Nanobody design against MraZ

The target was the transcriptional regulator MraZ from Rhodobacterales.

Target sequence: MTREFFGDAHNKVDAKGRVSIPASYRRVLQAGDPEWKEGLNPNLVIVYGDKSRNFLECFTMEAIAEVQAKIRKKPRGSKQRRALQRLYNGNAYPTSVDETGRLVLPKKLIEKIGLDGIAYFIANGDTFEIWNPETYEQEEYGDLEADDDFDPNADPSIYLDGDEEE

Starting nanobody, numbered sequentially along the chain: QLQLVESGGGLVQPGGSLRLSCEASGFDFDNAYMAWYRQAPGKQRELVAFIIPGGIGFYADSVKGRFTISRDNAKNTVYLQMNSLRPEDTAIYYCAKIRGSLSSITPSYWGKGTPVTVSS

Computed backbone of the complex, before any changes:
Amino acid sequence: MTREFFGDAHNKVDAKGRVSIPASYRRVLQAGDPEWKEGLNPNLVIVYGDKSRNFLECFTMEAIAEVQAKIRKKPRGSKQRRALQRLYNGNAYPTSVDETGRLVLPKKLIEKIGLDGIAYFIANGDTFEIWNPETYEQEEYGDLEADDDFDPNADPSIYLDGDEEE
Amino acid sequence: QLQLVESGGGLVQPGGSLRLSCEASGFDFDNAYMAWYRQAPGKQRELVAFIIPGGIGFYADSVKGRFTISRDNAKNTVYLQMNSLRPEDTAIYYCAKIRGSLSSITPSYWGKGTPVTVSS
């Protein structure tokens, strides 16, 4: 089983904030969770970010550990490391997917991204994203003017690397 | 409606300085992640620097210590101050709006670019 997510879905969010995730996503979360065993719920970390972010970014435990390792390479006390720690540790919500394949989103996160009964799930490599569907359409269609002669999926680690302590 | 207009490029000698500007319109600039990319002849565009809404800049290793990204939200403008320029910095420089994710940098819109030539 790969450690990457594939596909998209629209799923209903109930009044308690519960939402089913795509079934294949649960298996990817299991594969990416070093502590997972049969009978346990797979863990994930939801990074909700600063006020500029209109979506939730959901990491496998392996994927978030890689981000955290890269952040630790930056000098302790630097503005860059502090900013990254606030975004990836401070503005993050550890949770799990239950045995029925449901995720419980706190009211704070539902309000932050403006969910209104329906959540849109889309894979993004070793993460997946949760959006308000209307927000996703507006941002995707409004942003499709990008030039196609570059690599828009360049490895994000170029801003997480460097400034390593010896 | 969304627009990014770069300016400030030109011909400069090695060791010189330039300041690039990018005027933005058509989106909520104050909360946007903004970036500078560059494309040398025959190469793919590469990320040079980006700046988050709080004003903290992040840099590629090749420009760290020489370039400074900044923003002026009142003017909807992002800047790239380029010091100690080298012939290797020769490229077309592009302003970009990027998504607010550091794990998945996806430029969502580009300016037309401003050429920078560093040559004797």

All structures and changes in binding were computed predictions, with nothing measured at the bench.

Trial 1, R99→D/S108→T in CDR3, ranked far below the starting design. Binder R99 had formed a salt bridge with target E129, while S108 only grazed target D143. The variant could not be placed reliably. Aspartate probably repelled the glutamate that arginine had attracted, although the mutations were not tested separately.

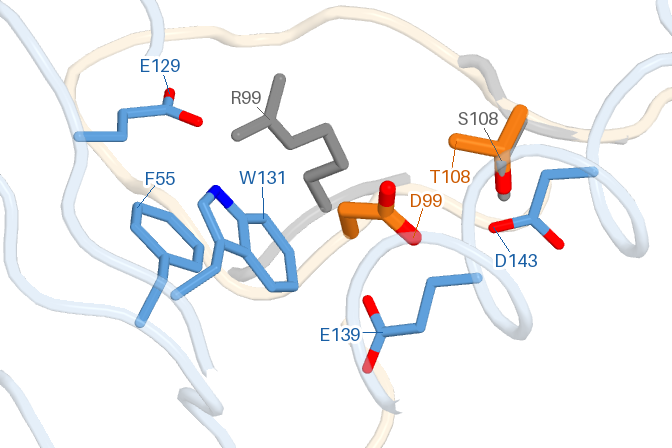
R99→D/S108→T laid onto the earlier pose, with old side chains gray, new ones orange, and target residues including E129 and D143 blue. Throughout, dashed lines are the polar contacts of just the one model drawn; some don't hold up in repeat predictions, and the text doesn't count them.

Trial 2 made R99→N/I105→Y in CDR3 and underperformed in silico. No dependable pose emerged. Neutral asparagine could not replace the salt bridge to target E129, again suggesting a need for positive charge, though bulk at binder position 105, previously just brushing target Y159, may have contributed.

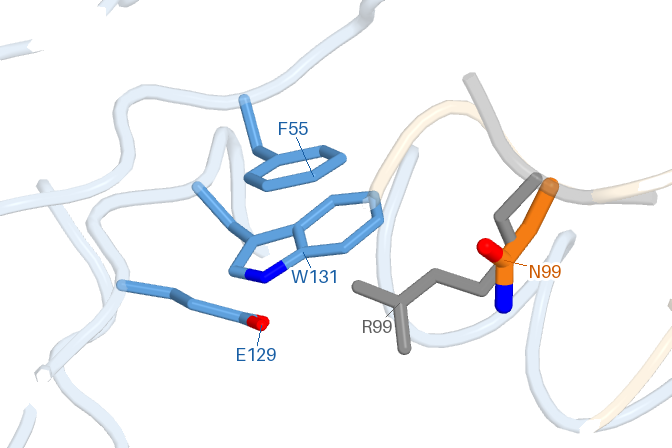
R99→N beside target F55, E129 and W131.

In trial 3, F58→L in CDR2 was predicted to bind much more weakly. The binder's phenylalanine had rested against Q80 and L84 on a target helix, and the variant had no convincing placement. Leucine is also hydrophobic, so the ring's size or flat shape appeared to matter.

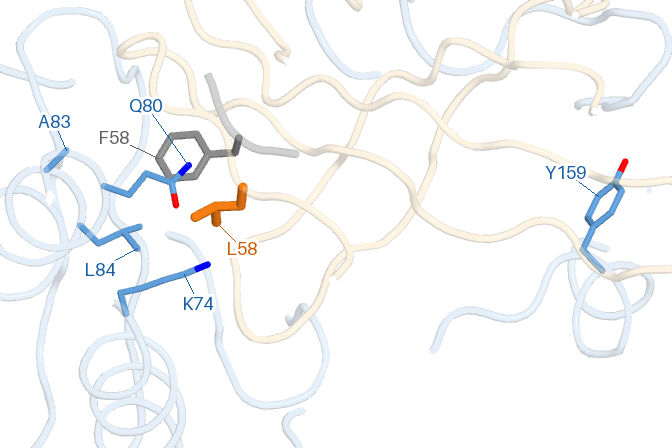
F58→L with target Q80, A83 and L84.

Trial 4, F58→N/I105→Q, ranked far lower. Both binder positions became polar, and the binding mode was uncertain. Losing the ring against target Q80 and L84 was a plausible cause given trial 3, but the effect of glutamine could not be separated.

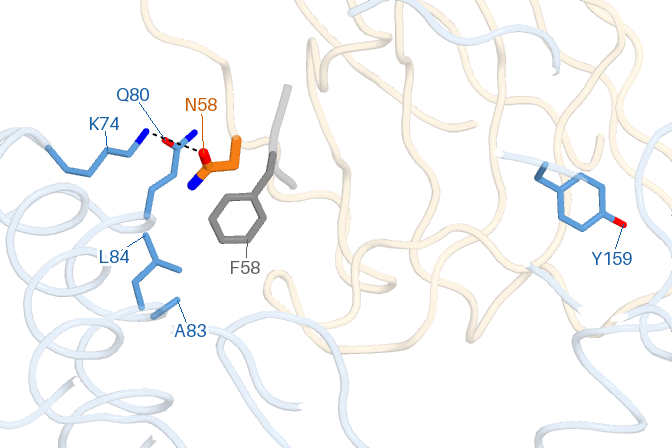
F58→N near target Q80, A83 and L84.

With G100→Q/I105→V in CDR3, trial 5 ranked about level with the start. In a shifted pose, binder Q100 kept the backbone hydrogen bond to target R53, bonded to that residue's backbone and packed against target S52. Binder position 105 traded a glancing contact with target Y159 for one with P156. The extra contacts brought no evident benefit, and the start remained the working design.

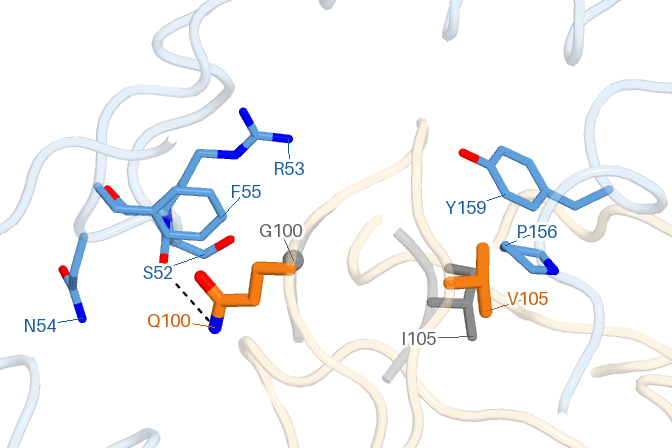
G100→Q/I105→V with target S52, R53, P156 and Y159.

Trial 6 introduced Y33→R/L102→W and underperformed badly in silico. In CDR1, Y33 had hydrogen-bonded to target D50 and packed against D50 and S52. In CDR3, L102 had nestled against target L84, L87 and Y88, with a backbone hydrogen bond to Y88. Without a trustworthy pose, both loss of the tyrosine and crowding by tryptophan remained possible explanations.

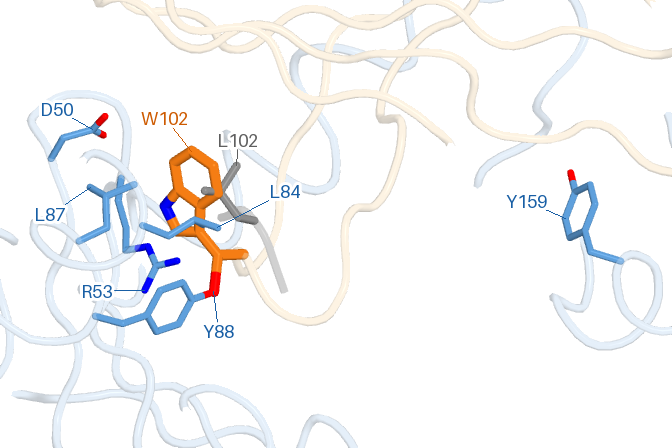
L102→W beside target L84, L87 and Y88.

Trial 7, G57→N in CDR2, ranked much lower. The binder's glycine had made a backbone hydrogen bond to target Q80. Asparagine may have disturbed the local loop geometry, but the predicted complex was too uncertain to show this.

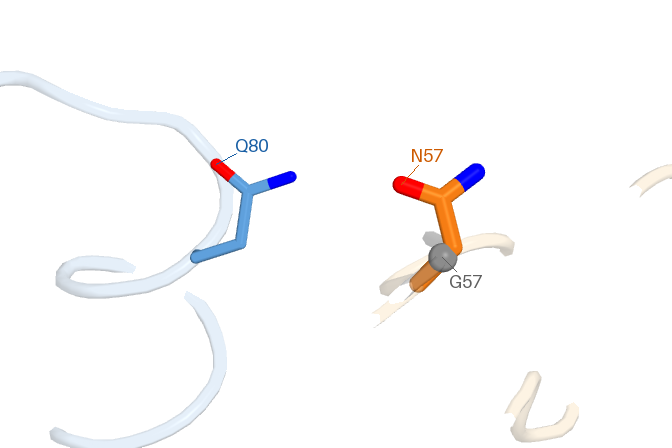
G57→N laid onto the earlier pose beside target Q80.

In trial 8, T106→R/S108→T in CDR3 outperformed the working design in silico. Binder T106 had skimmed target N153, whereas R106 found no consistent partner. Binder T108 stayed lightly against target D143 and also grazed L144. The pose moved, bringing binder Y109 against target D147. The mutated residues' own contacts did not explain the gain. Both mutations were carried forward, and the presence of S108→T here pointed toward R99→D as the problem in trial 1.

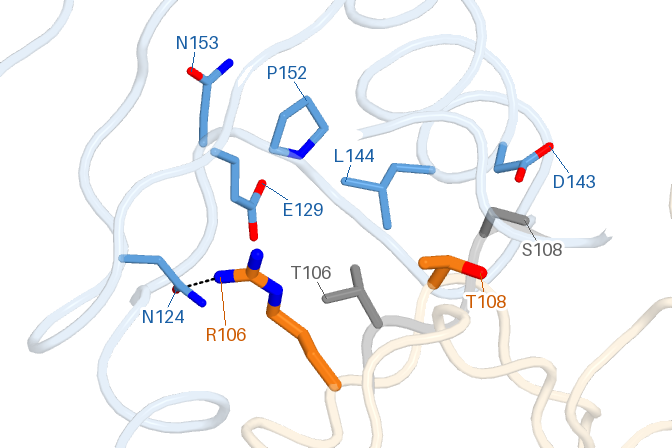
T106→R/S108→T with target D143, L144 and N153.

Trial 9 added I105→E/T108→W in CDR3 and ranked lower than the new working design. Neither new side chain engaged the target steadily. As the pose shifted, binder Y109 met target L144, but binder K97 lost its salt bridge to target D143, and binder S103 lost its packing and backbone hydrogen bond with target Y88. The cost therefore seemed indirect.

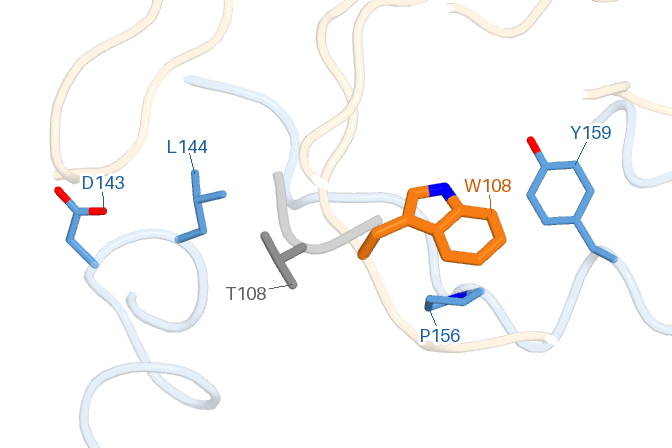
T108→W near target D143 and L144.

Much weaker binding was predicted for trial 10, F58→Y/S103→D. In CDR3, S103 had hydrogen-bonded to target E57 and lain against target F59 and Y88. Aspartate would put a negative charge beside that glutamate, while tyrosine added a hydroxyl to the ring facing target Q80 and L84. Either could have hurt, and no reliable pose distinguished them.

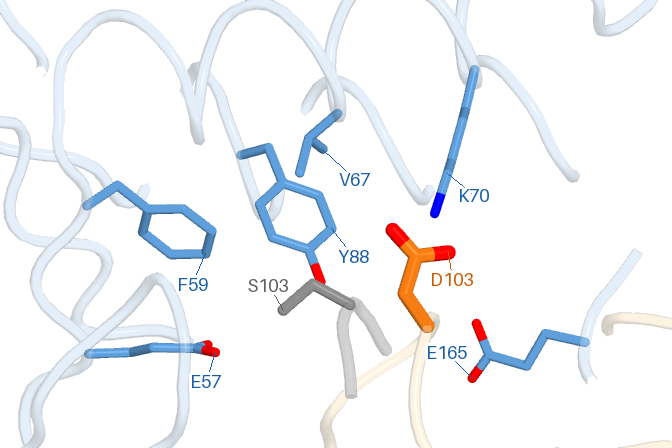
S103→D with target E57, F59 and Y88.

Trial 11, N31→W/I56→Q, fell far down the ranking. N31 in CDR1 had touched target S52, and I56 in CDR2 had packed against target K79 and Q80. The variant had no well-defined placement. Added bulk by the target loop or lost hydrophobic packing on the helix could have been responsible.

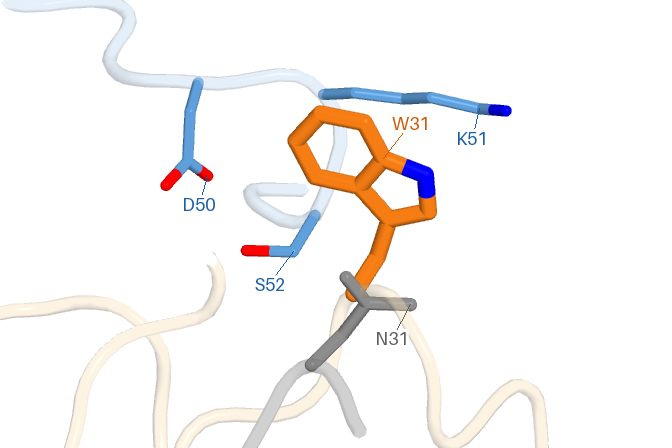
N31→W beside target D50, K51 and S52.

Trial 12 combined G57→P/P107→A, in CDR2 and CDR3, and ranked higher. Binder P57 retained the backbone hydrogen bond to target Q80, and position 107 had no stable contact before or after. The pose adjusted, and binder S104 gained a hydrogen bond to target N124. Binder N31, K97 and Y109 lost their contacts with target S52, D143 and D147, respectively. Proline may have fixed CDR2 in a shape that asparagine did not favor, or alanine may have relaxed CDR3. Both entered the working design.

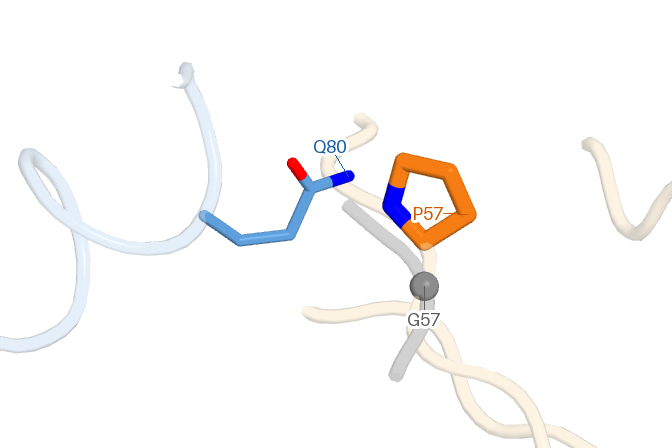
G57→P beside target Q80.

In trial 13, L102→V in CDR3 was predicted to bind more tightly. Valine kept the packing against target L84 and the backbone hydrogen bond to target Y88, but no longer packed against Y88. With a shift in pose, binder S101 gained a hydrogen bond to target R53. The smaller hydrophobic side chain perhaps let the loop settle better, and it was kept.

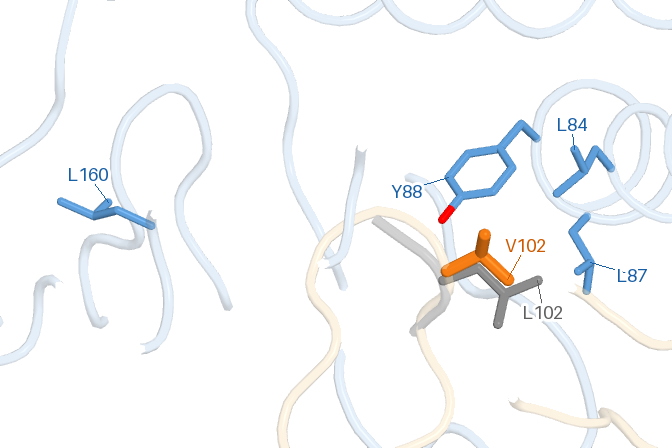
L102→V with target L84, L87 and Y88.

Trial 14, S104→L/T108→Y in CDR3, underperformed by a wide margin in silico. Leucine could not make serine's hydrogen bond to target N124 and found no lasting contact. Binder Y108 packed against target E139 in place of threonine's light touch on D143. In the altered pose, binder V102 packed against target Y88, but binder S101 lost its bond to target R53. Binder R106 also lost a salt bridge to target E140 that it had by then acquired. The new packing apparently did not compensate for the lost polar contacts.

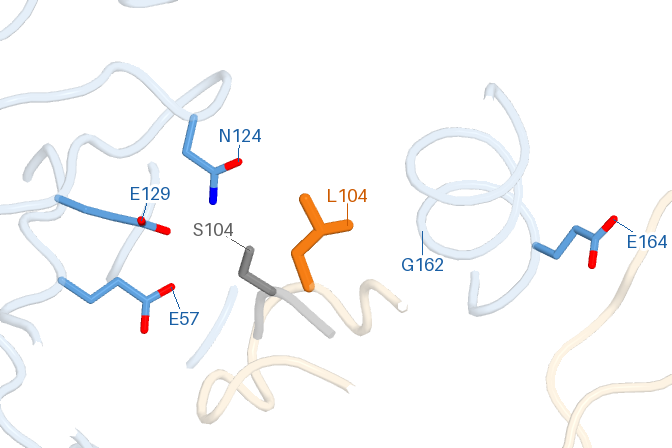
S104→L near target E57, N124 and E129.

Trial 15 made Y33→R/R99→L and ranked far lower. In the working design, binder R99 lay against target F55 and formed salt bridges with target E129 and E140, which leucine could not do. The tyrosine facing target D50 and S52 was removed as well. No credible pose resulted, and neither mutation could be blamed alone.

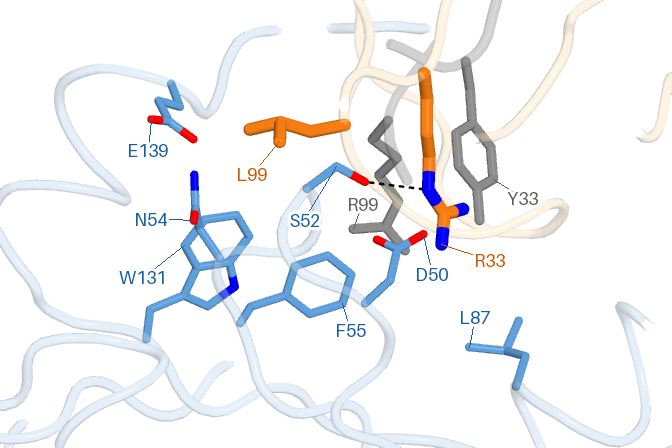
Y33→R/R99→L with target D50, S52 and F55.

The best design was that of trial 13, carrying G57→P/L102→V/T106→R/P107→A/S108→T. It ranked far above the start, and its interface was predicted with confidence.

Final sequence: QLQLVESGGGLVQPGGSLRLSCEASGFDFDNAYMAWYRQAPGKQRELVAFIIPGGIPFYADSVKGRFTISRDNAKNTVYLQMNSLRPEDTAIYYCAKIRGSVSSIRATYWGKGTPVTVSS

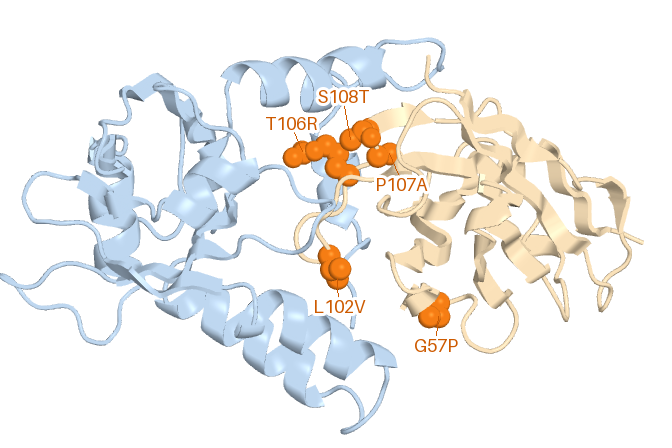
The final complex, with the target pale blue, the binder pale orange and side chains that differ from the start as orange spheres.

The predictions favored a CDR3 that met the target's polar residues with small hydroxyl groups and positive charge. Binder S101 bonded to target R53 and E57, binder S103 to target E57 and Y88, and binder S104 to target N124. Binder R99 paired with target E129 and E140, and R106 also reached that E140. At binder position 102, compact valine against target L84 was preferred to leucine.

On the target helix spanning K79 to L84, the favored binder presented hydrophobic I56, phenylalanine at 58 and a backbone hydrogen bond from position 57, supplied by glycine or proline. Binder Y33 held target D50 and S52, and framework W110 packed against target F150.

The clearest mutations to avoid were F58→L and G57→N, each tested alone. Paired mutations also argued, less directly, against replacing binder Y33 or R99, placing an acid at 103, removing the hydroxyl at 104, or putting a large aromatic residue at 108.